Interviewer: What is the target?

Designer: A stress-response A/B barrel domain-containing protein from the PVC group of bacteria. The site is a helical stretch and a neighbouring strand, and the binder is a 63-residue minibinder.

Interviewer: The target's sequence is: MNAKSTALAGLACLLTGCTTMRNSTTTEKPMIVHSVFFKLKHDKGSQAEAGFLAQAAELSGIPGVENFQTLKETSPKNNFDFGLSMEFADQAAYDGYNTHPDHVRFVQEVWLKEVVEFQEIDYVPIAD

The starting binder is: QLDFEADSAEELYNKMKEFLKKNGAYDEFLKELEKLAGKGYIPRNMTEILMAYFKVKERLEAQ

Folding the sequences together gives this model.
């Protein structure tokens, strides 16, 4: 038994499971918003374009992915044509997505070959 | 591809790094990653790392 721990016994944090802290992310908003903006090599309106988007939509089945959307840009402000948006409850869920075999396979077999330019931007909510 | 499994991004990256080093391709991987992520990178997610890795892996498999 460590004197340090004993000395802090009066603080709820130590005792508790405090615990880890009933963090509000379990009850409210996702911890991480993952946004992707991209341009495909395919001609606009082509079957290959639609096929890519259908394959990307399968990422929504990966455990931990929430509120997945495939998005079409309607503002002519940058060079991208499409977006993906998804959310994760915490870093562990995001790590699980990043390392999931379906995600890895999608990057290797589809993304690497068909995306000519992209940008990924992650967010955390400011107001908790 | 299901060549490796990992429980974290760090573990996955370490397995990829081991493979690349064994094949003498780690420097090539770093150059590909720099093209994707920019100089002085530290990639913030796995996509750029995976793209660089598979680009080098495809070259190794084509030889």
């Amino acid at each position: 038994m460590n004197a340090k721990s004993t000395a802090l016994a009066g603080l709820a944090c130590l005792l508790t499971g405090c615990t880890t802290m009933r963090n509000s992310t379990t009850t409210e908003k996702p911890m991480i918003v993952h946004s992707v903006f991209f341009k495909l090599k395919h001609d606009k309106g082509s079957q290959a374009e639609a096929g890519f988007l259908a394959q990307a939509a399968e990422l929504s089945g990966i455990p931990g992915v929430e509120n997945f959307q495939t998005l079409k840009e309607t503002s002519p402000k940058n060079n991208f044509d499409f977006g993906l948006s998804m959310e994760f409850a915490d870093q562990a869920a995001y790590d699980g997505y990043n390392t999931h075999p379906d995600h890895v396979r999608f990057v290797q077999e589809v993304w690497l070959k068909e995306v000519v330019e992209f940008q990924e931007i992650d967010y955390v909510p400011i107001a908790d | 591809q299901l060549d490796f499994e990992a429980d974290s991004a760090e573990e996955l990256y370490n397995k990829m790094k081991e493979f690349l080093k064994k094949n003498g391709a780690y420097d090539e991987f770093l150059k590909e990653l720099e093209k994707l992520a920019g100089k002085g990178y530290i990639p913030r997610n796995m996509t750029e790392i995976l793209m660089a890795y598979f680009k080098v892996k495809e070259r190794l498999e084509a030889q």

How do they meet?

Designer: The binder's third helix lies against the target's helical residues from Asn98 to Leu112 and its strand residues Phe118 and Glu120. All structures and binding outcomes here are predicted from models, not measured.

Interviewer: Which way does affinity move with binder Met46 to Phe?

Designer: It is predicted to stay about put. In the third helix, Met46 rests against the target's Asn98. The ring reaches Thr99 as well and the pose shifts, but with no clear benefit, so the starting design remains the running best.

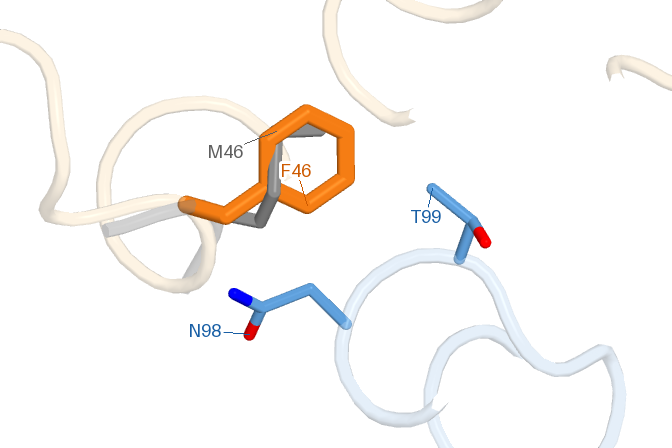
Met46 to Phe beside target Asn98 and Thr99, with the old side chain gray, the new one orange and target residues blue. Each close-up shows one of several predicted models, with close polar atoms joined by dashes; the description keeps to bonds found in a majority of the models.

Interviewer: Is the Leu50 to Asn variant better, worse or the same?

Designer: Far worse, in the prediction. Leu50, in the same helix, sits against the target's Val104 and Val107, and with Asn the binder finds no reliable placement. A polar amide is probably a poor partner for two greasy valines.

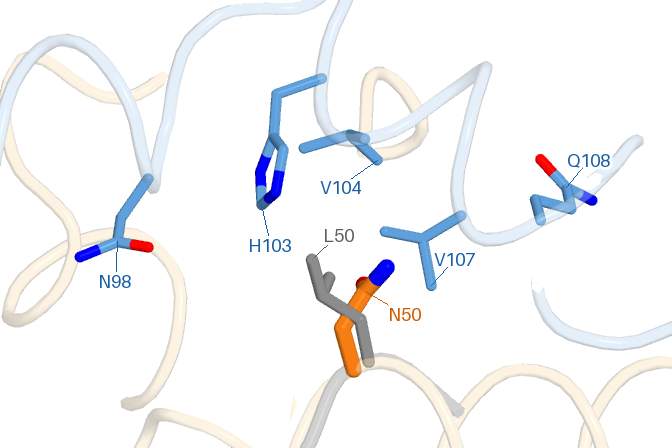
Leu50 to Asn, overlaid on the earlier pose, near target Val104 and Val107.

Interviewer: Does Leu2 to Ala with Asn45 to Glu retain, exceed or fall short of the running best's binding?

Designer: It is predicted to fall far short, with no trustworthy pose. Both are loop residues. Leu2 has no consistent target contact, while Asn45 hydrogen-bonds to the target's Glu120. A Glu there could repel that carboxylate, though neither mutation is tested alone.

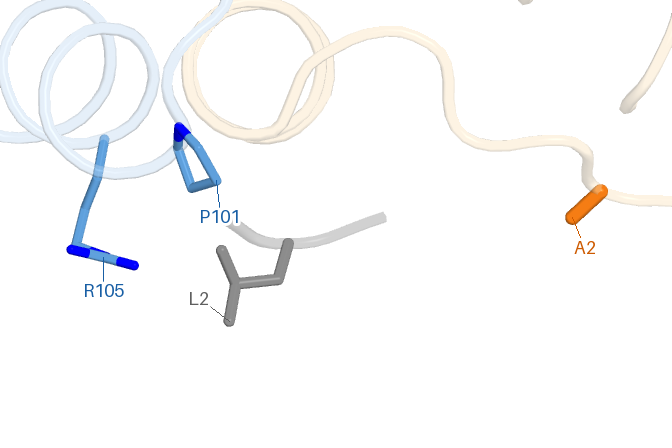
Leu2 to Ala, overlaid on the earlier pose, near target Pro101 and Arg105.

Interviewer: Were the binder to carry Ser8 to Thr and Ile42 to Ser, how would it fare?

Designer: Better, the prediction says, and this becomes the running best. Both lie in loops. Ser8 grazes the target's Thr99, and the slightly larger Thr also brushes Asp95. Position 42 makes no steady contact either way. Such light touches explain little, and neither mutation can take the credit alone.

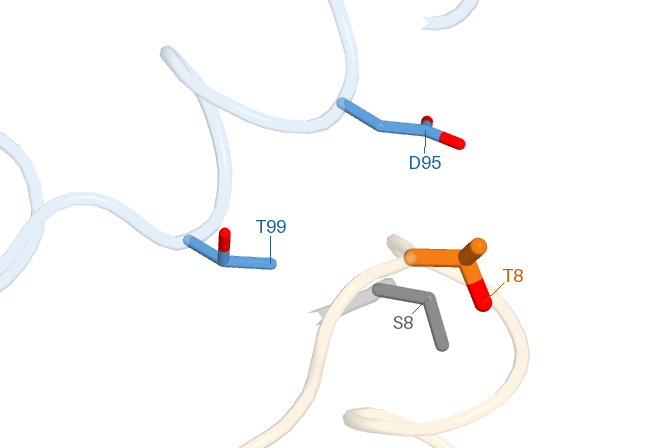
Ser8 to Thr beside target Asp95 and Thr99.

Interviewer: Is Gln1 to Asn with Ala6 to Thr a favourable change?

Designer: No, it is predicted to be strongly unfavourable, leaving the pose uncertain. In the opening loop, Gln1 makes a backbone hydrogen bond with the target's Gln108, and Ala6 skims Thr99. The shorter Asn or the branched Thr might unsettle that loop, but their effects can't be separated.

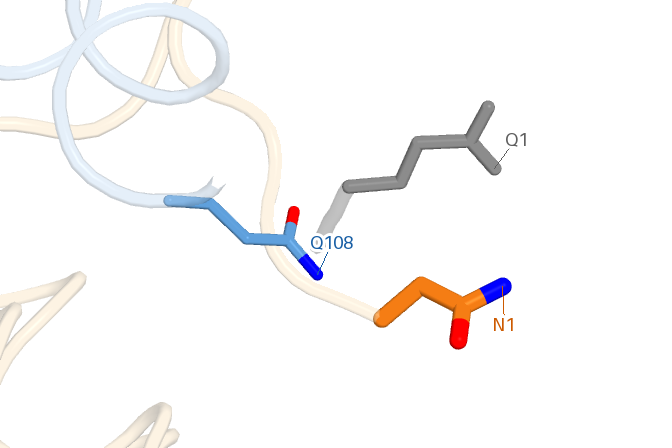
Gln1 to Asn, overlaid on the earlier pose, near target Gln108.

Interviewer: Is Leu50 to Ala with Met51 to Thr tolerated without loss of affinity?

Designer: No, a large loss is predicted. Of the target's two valines, Ala50 keeps only Val107. Met51 spans the target's Trp111, Leu112 and Phe118, whereas Thr reaches only Phe118. New hydrogen bonds, from binder Arg44 to target Asn98 and binder Thr47 to target His103, apparently can't replace the lost nonpolar packing.

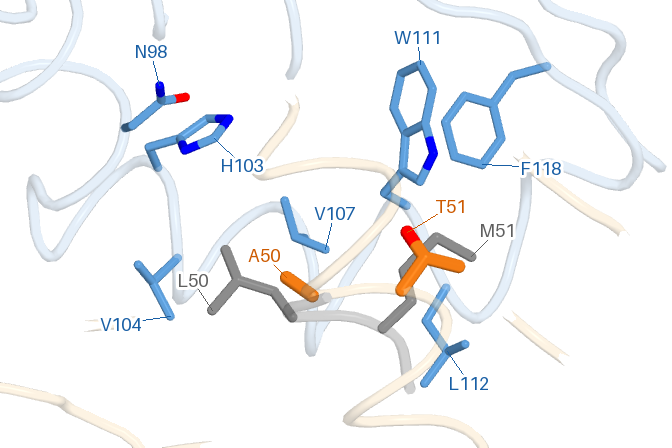
Leu50 to Ala and Met51 to Thr, near target Val104, Val107, Trp111, Leu112 and Phe118.

Interviewer: Which way does affinity move with Met46 to Phe, now that Thr8 and Ser42 are present?

Designer: Upward, as modelled, and Phe46 joins the running best. Both side chains lie against the target's Asn98, so no new partner explains it. A flat, rigid ring may cover the amide better, but the earlier neutral result suggests that any benefit depends on the rest of the binder.

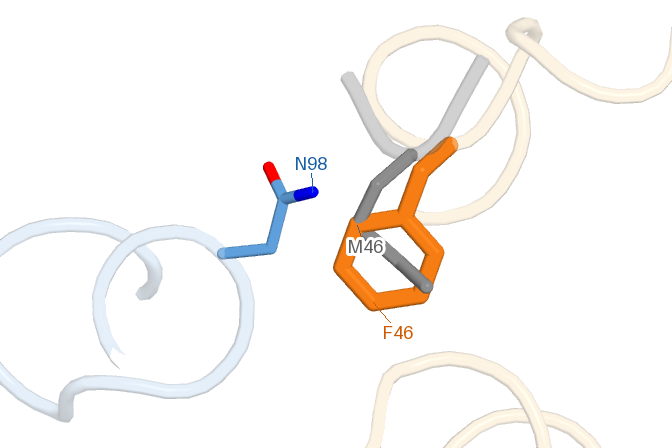
Met46 to Phe beside target Asn98.

Interviewer: Is the Ala37 to Gly variant better, worse or the same?

Designer: Far worse, by prediction. Neither version of this loop residue holds a target contact, yet binder Thr47 loses the target's Phe118, and binder Lys55 loses Leu112. Glycine's flexibility may alter how the third helix sits in this particular design.

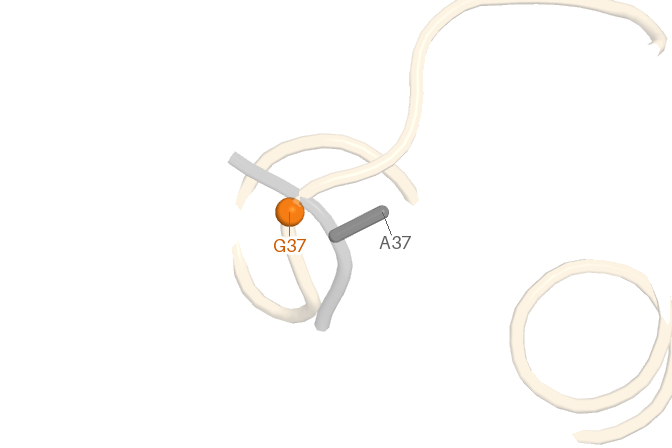
Ala37 to Gly, with the old binder overlaid on the new pose and no target residue close enough to draw.

Interviewer: Does Phe54 to Leu retain, exceed or fall short of the running best's binding?

Designer: Its predicted binding falls far short. Phe54, in the third helix, packs against the target's Val104 and Gln108. Leu keeps Gln108 but trades Val104 for Val107. It is still hydrophobic, so the ring's size and flat shape seem to matter.

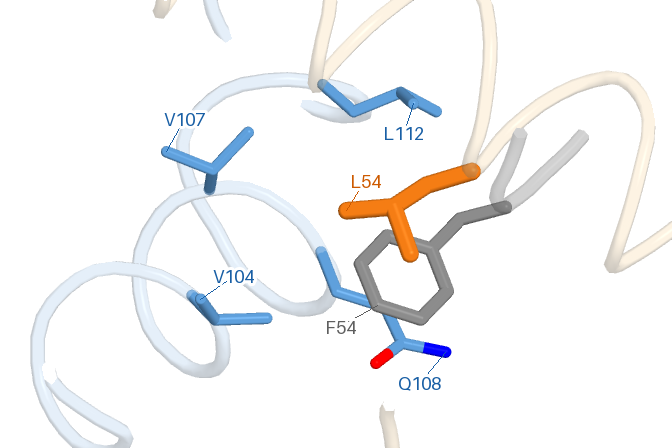
Phe54 to Leu near target Val104, Val107, Gln108 and Leu112.

Interviewer: How would the binder fare with Met51 to Gln?

Designer: It is expected to bind far worse. Gln still reaches the target's Leu112 and Phe118 but lets go of Trp111. Since it is about as long as Met, the likely trouble is its polar tip in a hydrophobic patch. New backbone hydrogen bonds to the target's Tyr94 and Glu120 don't rescue it.

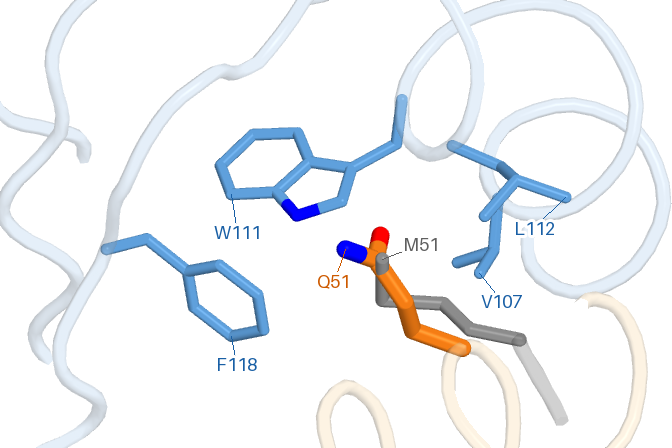
Met51 to Gln near target Trp111, Leu112 and Phe118.

Interviewer: Is Phe46 to Ala favourable?

Designer: No, the prediction is strongly unfavourable. Ala still touches the target's Asn98, but a methyl group covers much less surface than Phe or Met. This position appears to need bulk.

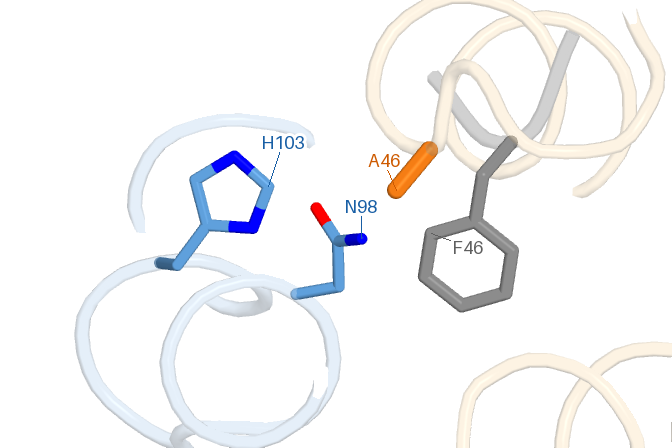
Phe46 to Ala near target Asn98 and His103.

Interviewer: Is Arg44 to Asn with Thr47 to Tyr tolerated?

Designer: No, predicted affinity drops sharply, and no dependable pose emerges. Arg44, in the loop before the third helix, has no steady contact. Thr47 nestles against the target's Trp111 and Phe118 while hydrogen-bonding to Glu120. Tyr may be too big for that space, though the pairing leaves the cause open.

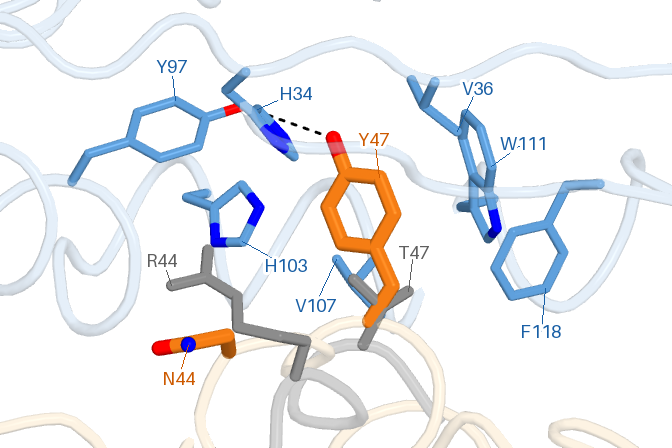
Thr47 to Tyr and Arg44 to Asn, with target residues including Val107, Trp111 and Phe118.

Interviewer: Where does affinity go with Arg44 to Lys and Glu48 to Asn?

Designer: Downward, in the model. Lys44, like Arg, holds no target contact. Glu48, in the third helix, leans on the target's Phe118 but lies near the like-charged Glu120. Asn removes that charge yet only grazes Phe118. The lost packing may outweigh the relief, even with binder Thr47 gaining target Val107, but Lys44 could also contribute.

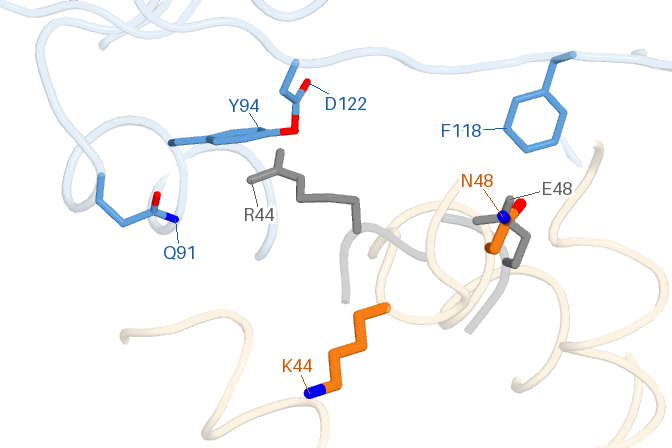
Glu48 to Asn and Arg44 to Lys, near target Gln91, Tyr94, Phe118 and Asp122.

Interviewer: Is the Arg44 to His variant better, worse or the same?

Designer: Better, as predicted, and it becomes the running best. His is shorter and mostly uncharged, but neither residue keeps a consistent hold on the target here, so the contacts don't explain the gain.

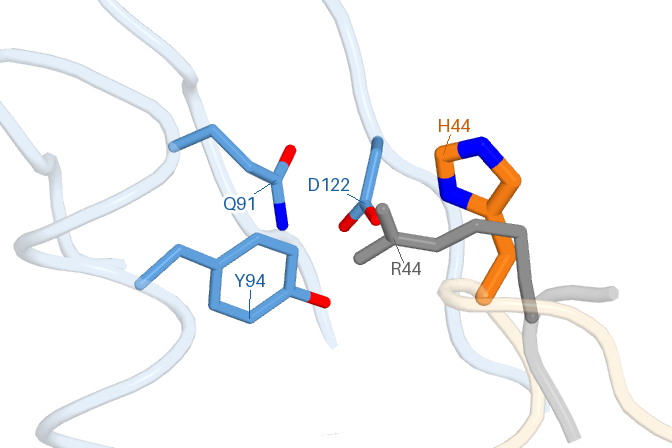
Arg44 to His near target Gln91, Tyr94 and Asp122.

Interviewer: Does Glu48 to Val with Met51 to Pro retain, exceed or fall short of that binding?

Designer: It is predicted to fall far short, without a credible pose. The pair replaces both Glu48, against the target's Phe118, and Met51, against Trp111, Leu112 and Phe118. Proline lacks the backbone NH a helix needs, making it the likelier culprit, though Val48 isn't tested separately.

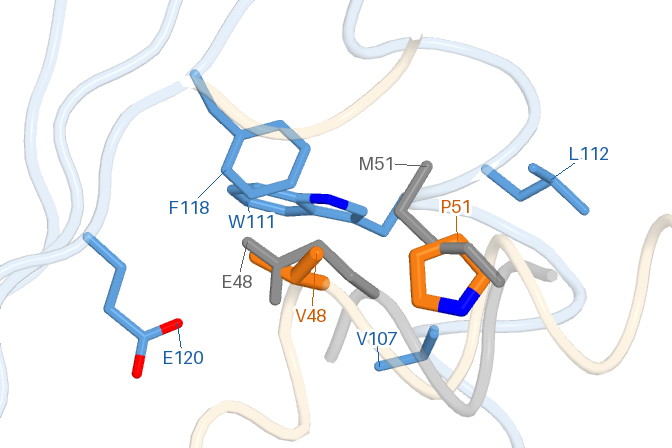
Met51 to Pro and Glu48 to Val, near target Trp111, Leu112, Phe118 and Glu120.

Interviewer: Were the binder to carry Leu50 to His, how would it fare?

Designer: Far worse, according to the prediction. His keeps the target's Val104 but loses Val107. Together with the Asn and Ala variants, this suggests that the valines need a side chain both nonpolar and large enough to bridge them.

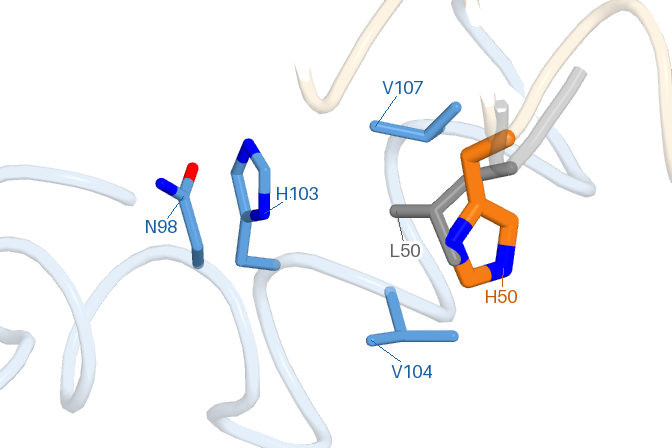
Leu50 to His near target Val104 and Val107.

Interviewer: Is Phe54 to Leu favourable with His44 in place?

Designer: No, it is again predicted to be far worse. This time Leu keeps the target's Val104 and Gln108 and adds Val107 and Leu112. However, binder Thr47 loses target Trp111 while settling against Glu120, and binder Lys55 loses Leu112. Touching more residues apparently doesn't substitute for the ring's fit.

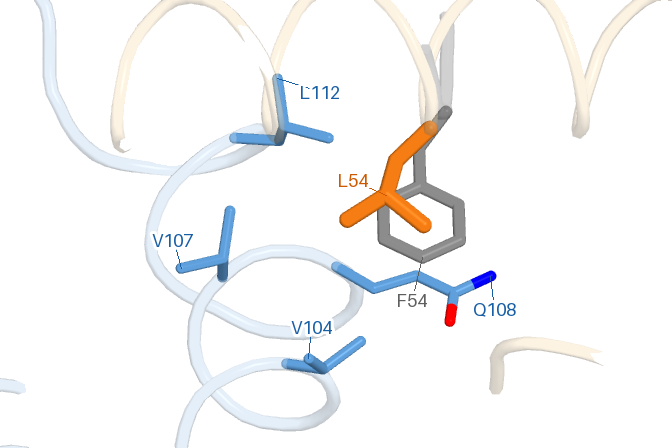
Phe54 to Leu among target Val104, Val107, Gln108 and Leu112.

Interviewer: Is Asp27 to Glu with Ala37 to Gly tolerated?

Designer: Yes, predicted affinity even improves, and both are kept. Neither position 27, in the second helix, nor position 37 holds a target contact. Elsewhere, binder Ala9 gains the target's Asp95, Phe46 gains Thr99, and Pro43 makes a backbone hydrogen bond to Asn98, while Thr47 loses Phe118. The effect looks indirect. Gly37 alone fared badly before, but both Glu27 and His44 are new since then, so the reversal can't be assigned to one mutation.

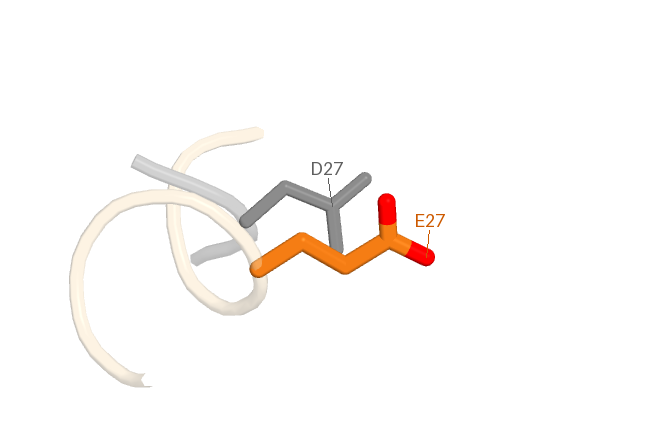
Asp27 to Glu, with no target residue close enough to draw.

Interviewer: Which design is best overall?

Designer: That last variant, which carries Thr8, Glu27, Gly37, Ser42, His44 and Phe46. It is predicted to bind far better than the start, with a confidently modelled interface. Its sequence is: QLDFEADTAEELYNKMKEFLKKNGAYEEFLKELEKLGGKGYSPHNFTEILMAYFKVKERLEAQ

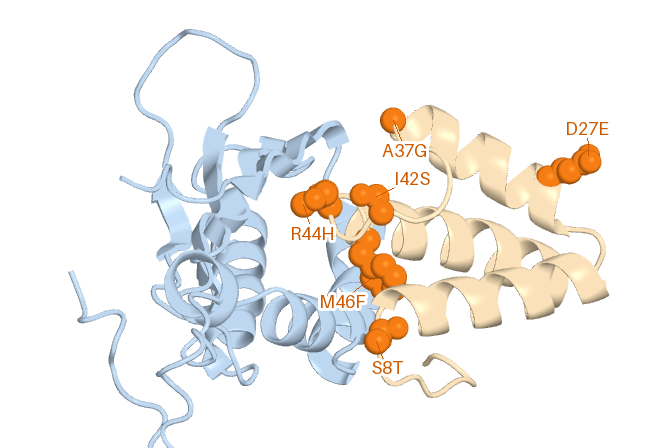
The final complex, with the target pale blue, the binder pale orange and side chains that differ from the start as orange spheres.

Interviewer: What does this target want from a binder?

Designer: The predictions favour a well-fitted hydrophobic face on the third helix. That means Leu50 bridging the target's Val104 and Val107, flexible nonpolar Met51 across Trp111, Leu112 and Phe118, and aromatic Phe54 against Val104 and Gln108. Position 46 suits a bulky residue such as Phe over the target's Asn98 and Thr99.

Around that core, the best model has small, polar Thr47 hydrogen-bonding to the target's Glu120 and Glu48 resting on Phe118. In the preceding loop, His44 hydrogen-bonds to the target's Asp122, and Pro43's backbone to Tyr94 and Asn98.

The predictions argue against polar or smaller residues at binder positions 50 and 51, shrinking 46, and losing the ring at 54. Less certainly, since these come in pairs, they disfavour proline at 51, a large ring at 47 and an acid at 45. Mutations away from the core can help, but their predicted effect may depend on the rest of the sequence.